Client: Which surface of my target, a bacterial riboflavin kinase, does this nanobody cover?

Target: MNKINKIITGTVLLGQNKGTLTGARTANLDTILAKDLNKGLYSCKVILDKNEYAGLLFFGHNSLSDKDCLEVHILNFDKDIYGKQINIVINKFLRPEIKFDNIDDLKKQIKKDLSLI

Starting nanobody: QVQLVESGGGLVQAGGSLRLSCAASGFTVSSYDMHWYRQAPGKEREWVAAIRGIDGATHYADSVKGRFTISRDNAKNTVYLQMNSLKPEDTAVYYCNVAAPLYLGLWINYWGQGTQVTVSS

Predicted complex (target, then binder):
Amino acid sequence: MNKINKIITGTVLLGQNKGTLTGARTANLDTILAKDLNKGLYSCKVILDKNEYAGLLFFGHNSLSDKDCLEVHILNFDKDIYGKQINIVINKFLRPEIKFDNIDDLKKQIKKDLSLI
Amino acid sequence: QVQLVESGGGLVQAGGSLRLSCAASGFTVSSYDMHWYRQAPGKEREWVAAIRGIDGATHYADSVKGRFTISRDNAKNTVYLQMNSLKPEDTAVYYCNVAAPLYLGLWINYWGQGTQVTVSS
């Protein structure tokens, strides 16, 4: 895996994600910010209101909406930040998107992702 | 809980027709891309047809194009596969499938139990 020293700055778009299997919220960003990124999941640092958080950044294509998406999960963070500006320091590429046939393997992948940050 | 239940399979003569149904629960079929797959004995599962959730656009594998039609009834939350001009090589277990995104690029496939289609010459 290669480290990436790219910083993106964006305003959090209207909150979209409700509870998932993880219970985690994700924040959505304008996909133009990722125009130079390969699609997939990245480890990152999120800077908001002068605080730093570990995070996971996903750039991909959502076939259900036929649109690209850029989402970040901010670890140890549980506030509504719609309209706030955040800085994301992208560390390294972790994986492409993955489809699973059972939920236990998907949960195992989530644990693997979180162990890398 | 997401469930997919296929029905409508059976034994049919070559040239005949069958209509498969996939009754879905736990989600709305028009919100997702829905697929039919099939698996013949000793072969890998192969994609057959899809109906796109957002606009209802349909797509077909070359081997079935012009003979099979995927459709849906949103009021019944059901997807259909109308199979016409059946050939012995269409013999397979037919599966309904949906994939849902759950977390940051991780998708989960849901599969039905399958329904057997047997086409005799």

Consultant: It covers a largely hydrophobic patch of strand and helix, plus the surrounding loops, mostly through CDR3. Structures and binding changes alike come from computer prediction, with nothing measured at the bench. Numbering runs sequentially along each chain, not by an antibody scheme. Each trial is compared with the parent, the best design so far.

Client: Take I108V first. In CDR3, Ile108 rests against the target's Phe100, Asp101 and Asn102.

Consultant: Predicted affinity is lower, and the binder has no dependable placement. Valine is just a methylene smaller, so that bulk may matter, but there are no reliable contacts to confirm it.

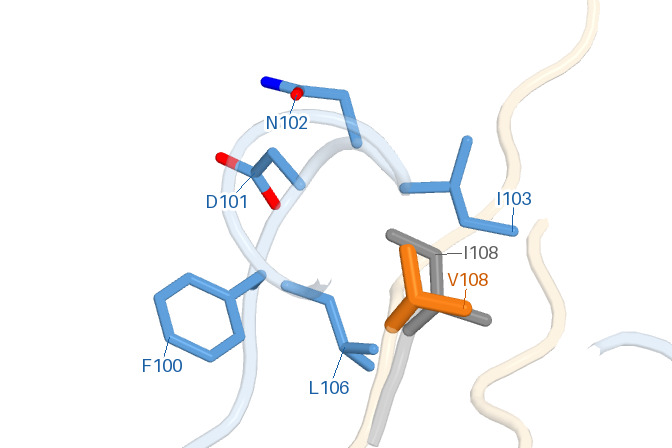
I108V by the target's Phe100, Asp101 and Asn102, with the old side chain gray, the new one orange and target residues blue. In every panel, a dashed line is a polar contact in that particular model; the text goes by what most predictions agree on, which may be fewer bonds.

Client: What about S31W+I54N? Ser31 in CDR1 grazes the target's Leu64, and Ile54 in CDR2 lies against its Ser65.

Consultant: The modelled interface deteriorates sharply, leaving the pose uncertain. Tryptophan might crowd the loop, or asparagine might be a poor substitute for a nonpolar contact; the two cannot be separated.

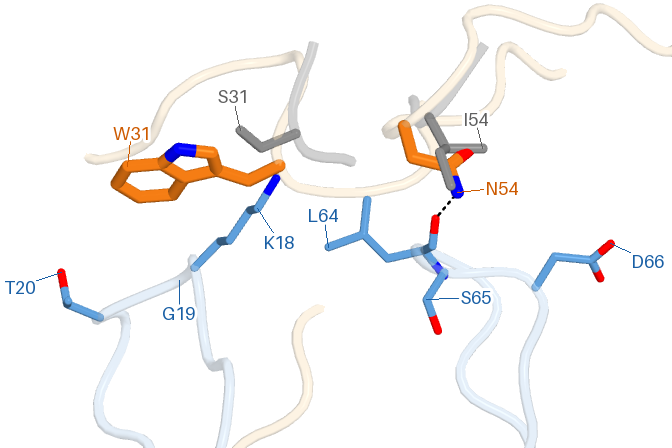
S31W+I54N near the target's Lys18, Gly19, Leu64 and Ser65.

Client: And A99L+I108V? Ala99 in CDR3 has no stable partner, while Ile108 meets the target's Phe100 to Asn102.

Consultant: Predicted affinity is lower. Leu99 reaches the target's Lys99, but Val108 trades the target's Asp101 for its Leu106, and the binder's Asn109 stops nestling against Asp101. Since I108V also loses alone, it is the likelier cause.

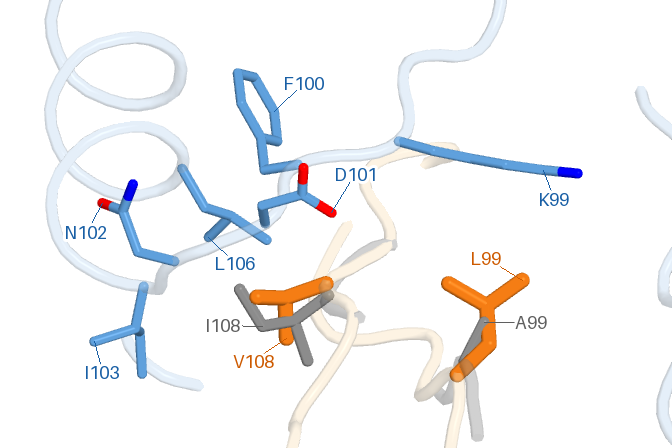
A99L+I108V with the target's Lys99 to Ile103 and Leu106.

Client: Next is S31G+N109Y. Ser31 skims the target's Leu64; Asn109 in CDR3 hydrogen-bonds to its Asp101 and pairs backbones with its Phe100.

Consultant: Predicted affinity is much lower, with no trustworthy pose. Tyrosine probably cannot reproduce the short amide's bond, though glycine could also loosen CDR1.

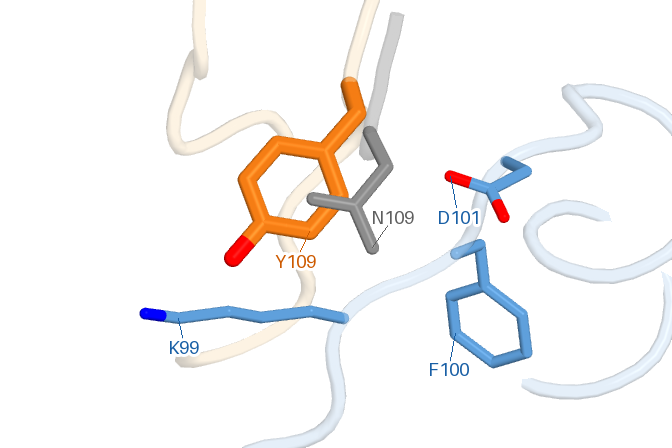
N109Y beside the target's Lys99, Phe100 and Asp101.

Client: How does A99L+Y103W fare? Ala99 lacks a partner, and Tyr103 in CDR3 touches the target's Thr22, His73 and Ile110, hydrogen-bonding to the histidine.

Consultant: The modelled interface improves, and this becomes the parent. Trp103 gives up Thr22 and the hydrogen bond, keeps His73 and Ile110, and adds the target's Leu56, Asp113 and Leu114. Leu99 again meets the target's Lys99. The larger ring plausibly fills a hydrophobic hollow better, but neither swap is tested alone, so they share the credit.

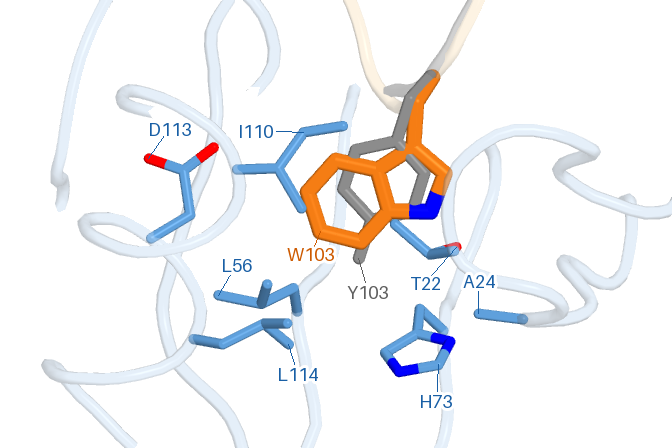
Y103W among the target's Leu56, His73, Ile110, Asp113 and Leu114.

Client: What does N109W do? Asn109 still bonds to the target's Asp101 and the backbone of its Phe100.

Consultant: It leaves predicted affinity lower. The backbone bond survives, but the Asp101 contacts vanish, and the binder's Pro101 and Trp107 lose the target's Leu64. As the tyrosine hinted, a bulky ring seems unable to replace a small hydrogen-bond donor here.

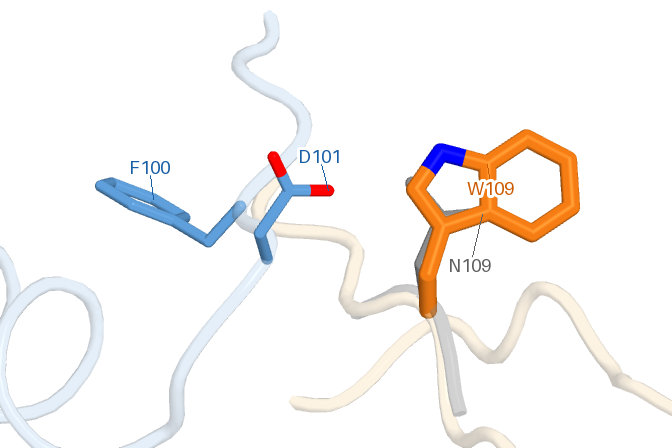
N109W next to the target's Phe100 and Asp101.

Client: Consider Y32F+L104R. Tyr32 in CDR1 touches the target's Leu64. Leu104 in CDR3 sits among its Thr26, Leu41, Leu56 and Phe58, with a backbone bond to Arg95.

Consultant: The modelled interface deteriorates severely, and no pose is credible. Burying a charge in that greasy pocket is the obvious suspect, although the missing tyrosine hydroxyl may contribute.

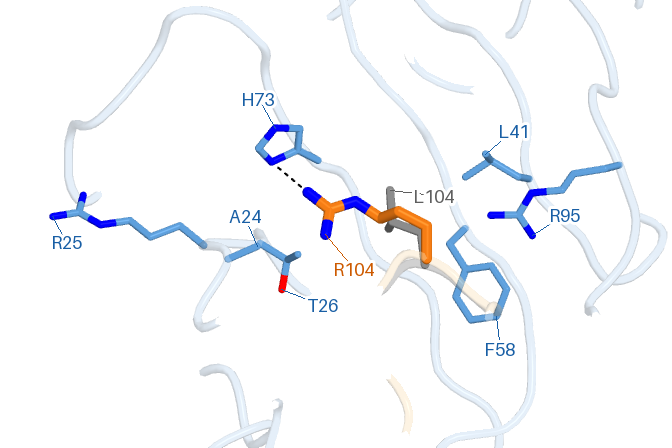
L104R amid the target's Thr26, Leu41, Phe58, His73 and Arg95.

Client: And D33N? Asp33 in CDR1 leans on the target's Leu64.

Consultant: Predicted affinity is higher, so Asn33 joins the parent. It hydrogen-bonds to the backbone of the target's Ser63. An amide can donate to a backbone carbonyl where a carboxylate cannot, and shedding a charge beside leucine may also help.

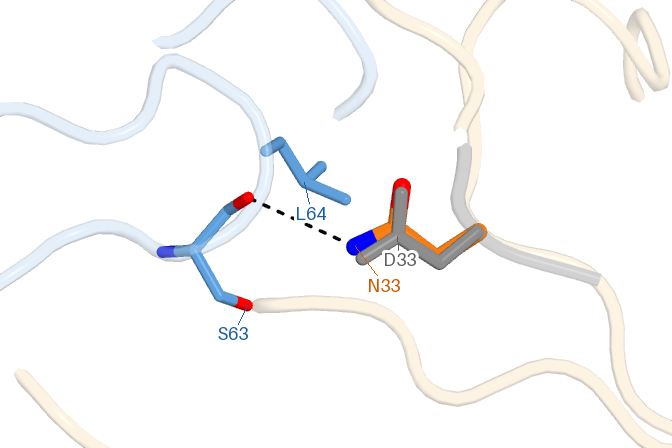
D33N by the target's Ser63 and Leu64.

Client: What of S31D, where serine only brushes the target's Leu64?

Consultant: Predicted affinity is essentially unchanged, and the parent stays. Asp31 comes just within reach of the target's Lys18, Gly19 and Leu64 without forming a salt bridge, which suggests a peripheral position.

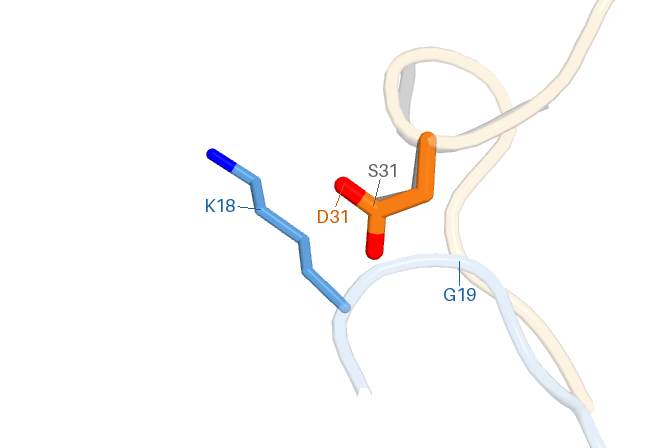
S31D near the target's Lys18 and Gly19.

Client: Then I54V+I108V. These isoleucines contact the target's Ser65 and its Phe100 to Asn102, respectively.

Consultant: The modelled interface deteriorates. Val54 loses Ser65 and scarcely reaches the target's Leu64. Val108 gains the target's Ile103 and Leu106 but leaves Asp101, which also loses its close fit with the binder's Asn109 and a hydrogen bond to framework Trp111. Weaker contact with Asp101 may outweigh the gains, though Val54 could share the blame.

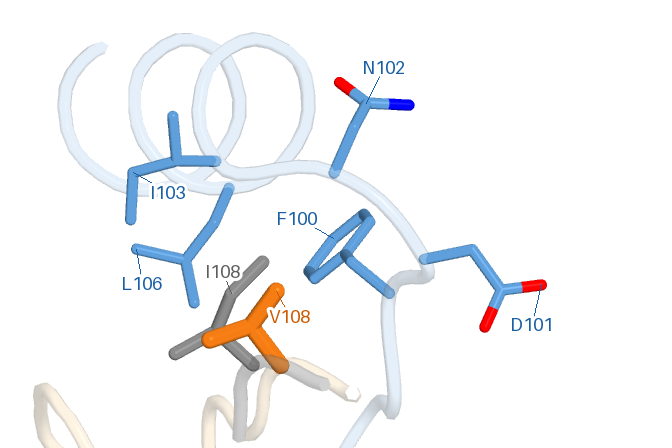
I108V with the target's Phe100 to Ile103 and Leu106.

Client: How about Y32N+I54V? In this parent Tyr32 touches the target's Leu64 and hydrogen-bonds to its Gly19 backbone; Ile54 meets its Ser65.

Consultant: Here predicted affinity is lower. Both new residues merely graze Leu64, and the Gly19 and Ser65 contacts are gone. The shorter side chains probably lack the reach, but their separate effects are unknown.

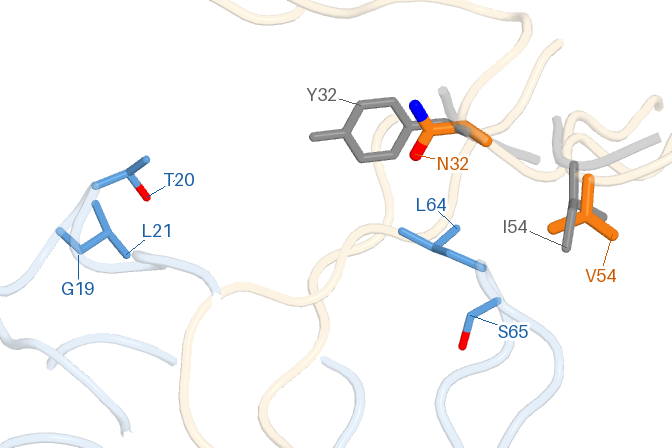
Y32N+I54V near the target's Gly19, Leu64 and Ser65.

Client: And P101I+I108V? Pro101 in CDR3 lies against the target's Leu64, and Ile108 against its Phe100 to Asn102.

Consultant: The modelled interface deteriorates. Ile101 makes only glancing contact with the target's Thr20, Leu21 and Leu64. The binder's Trp103 gains a hydrogen bond to the target's Asp113, but contacts from Val108, Asn109 and Trp111 to the target's Asp101 drop away. That repeats the Val108 pattern, so the cost of replacing proline is unclear.

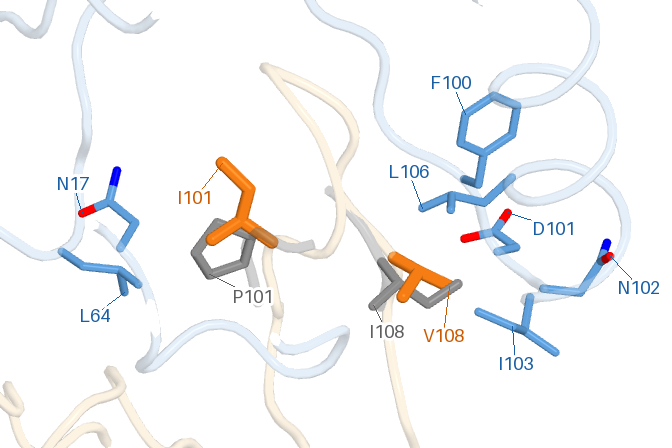
P101I+I108V with the target's Leu64 and Phe100 to Ile103.

Client: What happens with F27V+L102F? Phe27 in CDR1 has no lasting target contact. Leu102 in CDR3 touches the target's Leu21, Thr22 and Leu106, with a backbone bond to Thr22.

Consultant: The modelled interface holds about level, so neither swap is kept. Val27 stays out of contact. Phe102 adds the target's Ile103 and Ile110 but loses the backbone bond, perhaps an even exchange.

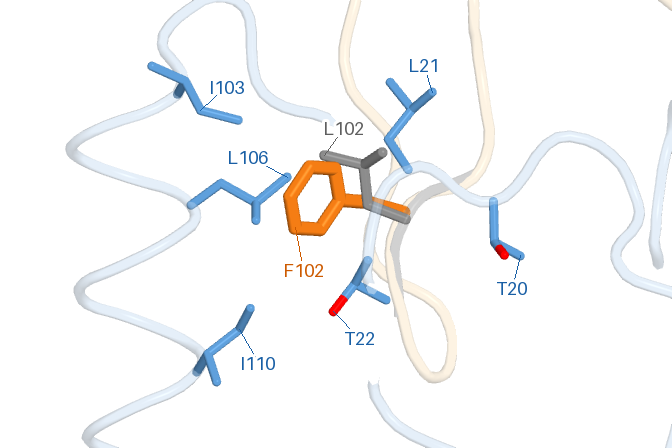
L102F among the target's Leu21, Thr22, Ile103, Leu106 and Ile110.

Client: What about P101D, at the proline that meets the target's Leu64?

Consultant: Predicted affinity is far lower. Asp101 of the binder only brushes the target's His61. Despite some new contacts for the binder's Trp103 and Trp107, Trp107 loses the target's Leu64, and Asn33 and Trp111 lose their hydrogen bonds. Replacing a rigid, nonpolar ring with a charge likely unsettles the loop.

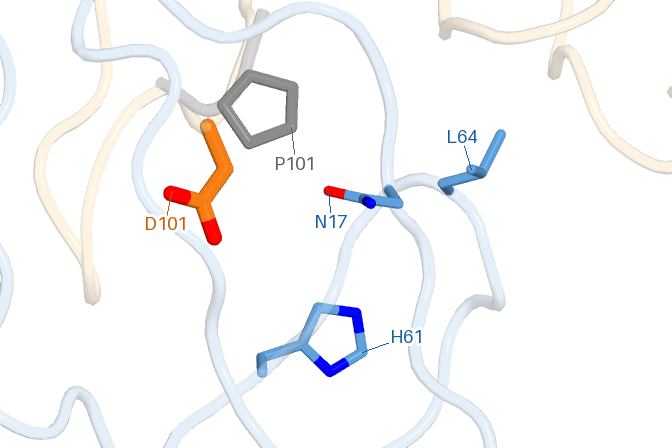
P101D near the target's Asn17, His61 and Leu64.

Client: And W107N? This CDR3 tryptophan touches the target's Leu64 and Lys99, hydrogen-bonds to its Glu97, and pairs backbones with its Ile98 and Phe100.

Consultant: The modelled interface deteriorates greatly. Asn107 keeps the backbone pairing and Lys99, even adding a bond to the Ile98 backbone, but loses Leu64 and Glu97. Pairing alone is apparently insufficient without the broad ring bridging the two target segments.

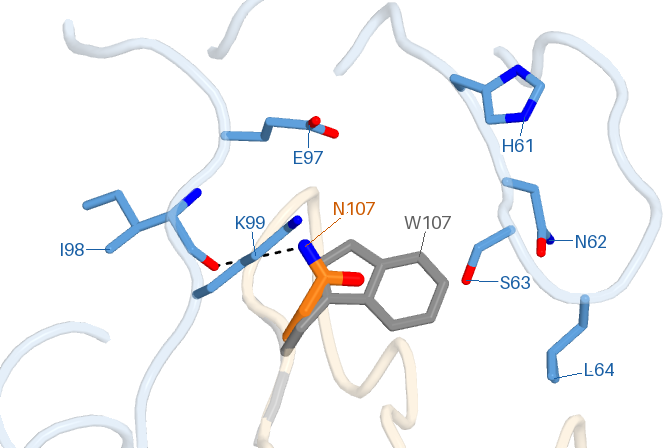
W107N between the target's Leu64 and Glu97 to Lys99.

Client: What about L106N+Y110L, both in CDR3? The binder's Leu106 nestles among the target's Arg95, Ile98, Phe100, Leu106 and Gln109, and Tyr110 touches the target's Leu21.

Consultant: Predicted affinity is much lower, and the binder's position becomes unreliable. A polar amide probably suits that largely nonpolar niche badly, but losing the tyrosine ring may matter too.

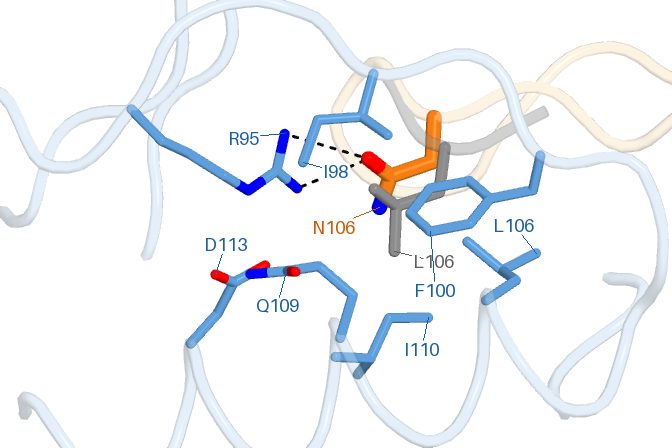
L106N among the target's Arg95, Ile98, Phe100, Leu106 and Gln109.

Client: Which design comes out best overall?

Consultant: The one carrying D33N+A99L+Y103W. Its predicted affinity is far higher than the starting design's, though the modelled interface is only moderately certain.

Its sequence: QVQLVESGGGLVQAGGSLRLSCAASGFTVSSYNMHWYRQAPGKEREWVAAIRGIDGATHYADSVKGRFTISRDNAKNTVYLQMNSLKPEDTAVYYCNVLAPLWLGLWINYWGQGTQVTVSS

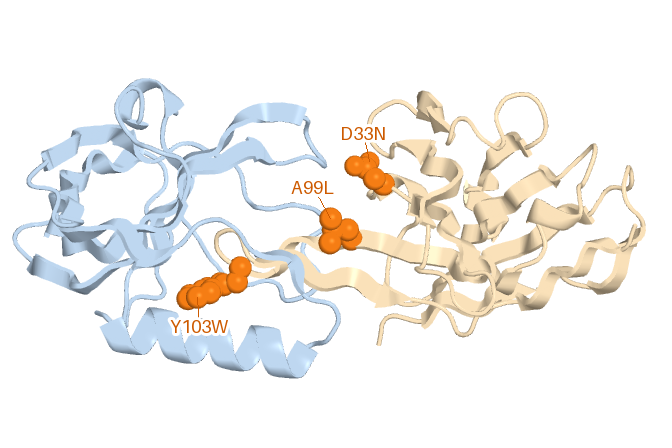
The final complex, with the target pale blue, the binder pale orange and the changed side chains as orange spheres.

Client: So what does this target want from a binder?

Consultant: The predictions favor a hydrophobic CDR3 tip: tryptophan at binder position 103, supported together with Leu99, and leucines at 104 and 106 in the nonpolar pockets. Binder residues 105, 107 and 109 pair backbones with the target's Ile98 and Phe100. Beside them, the predictions favor isoleucine at 108 and asparagine at 109, holding the target's Asp101.

Around the target's Ser63 to Ser65, they favor the binder's Trp107, Pro101 and a neutral donor at 33, and probably the reach of Tyr32 and Ile54. Binder position 31 tolerates aspartate, and 102 appears to accept phenylalanine. Avoid charge at binder position 101, a small polar residue at 107, valine at 108 and large rings at 109. Charged or polar residues at 104 and 106 also look risky, though that evidence comes only from paired swaps.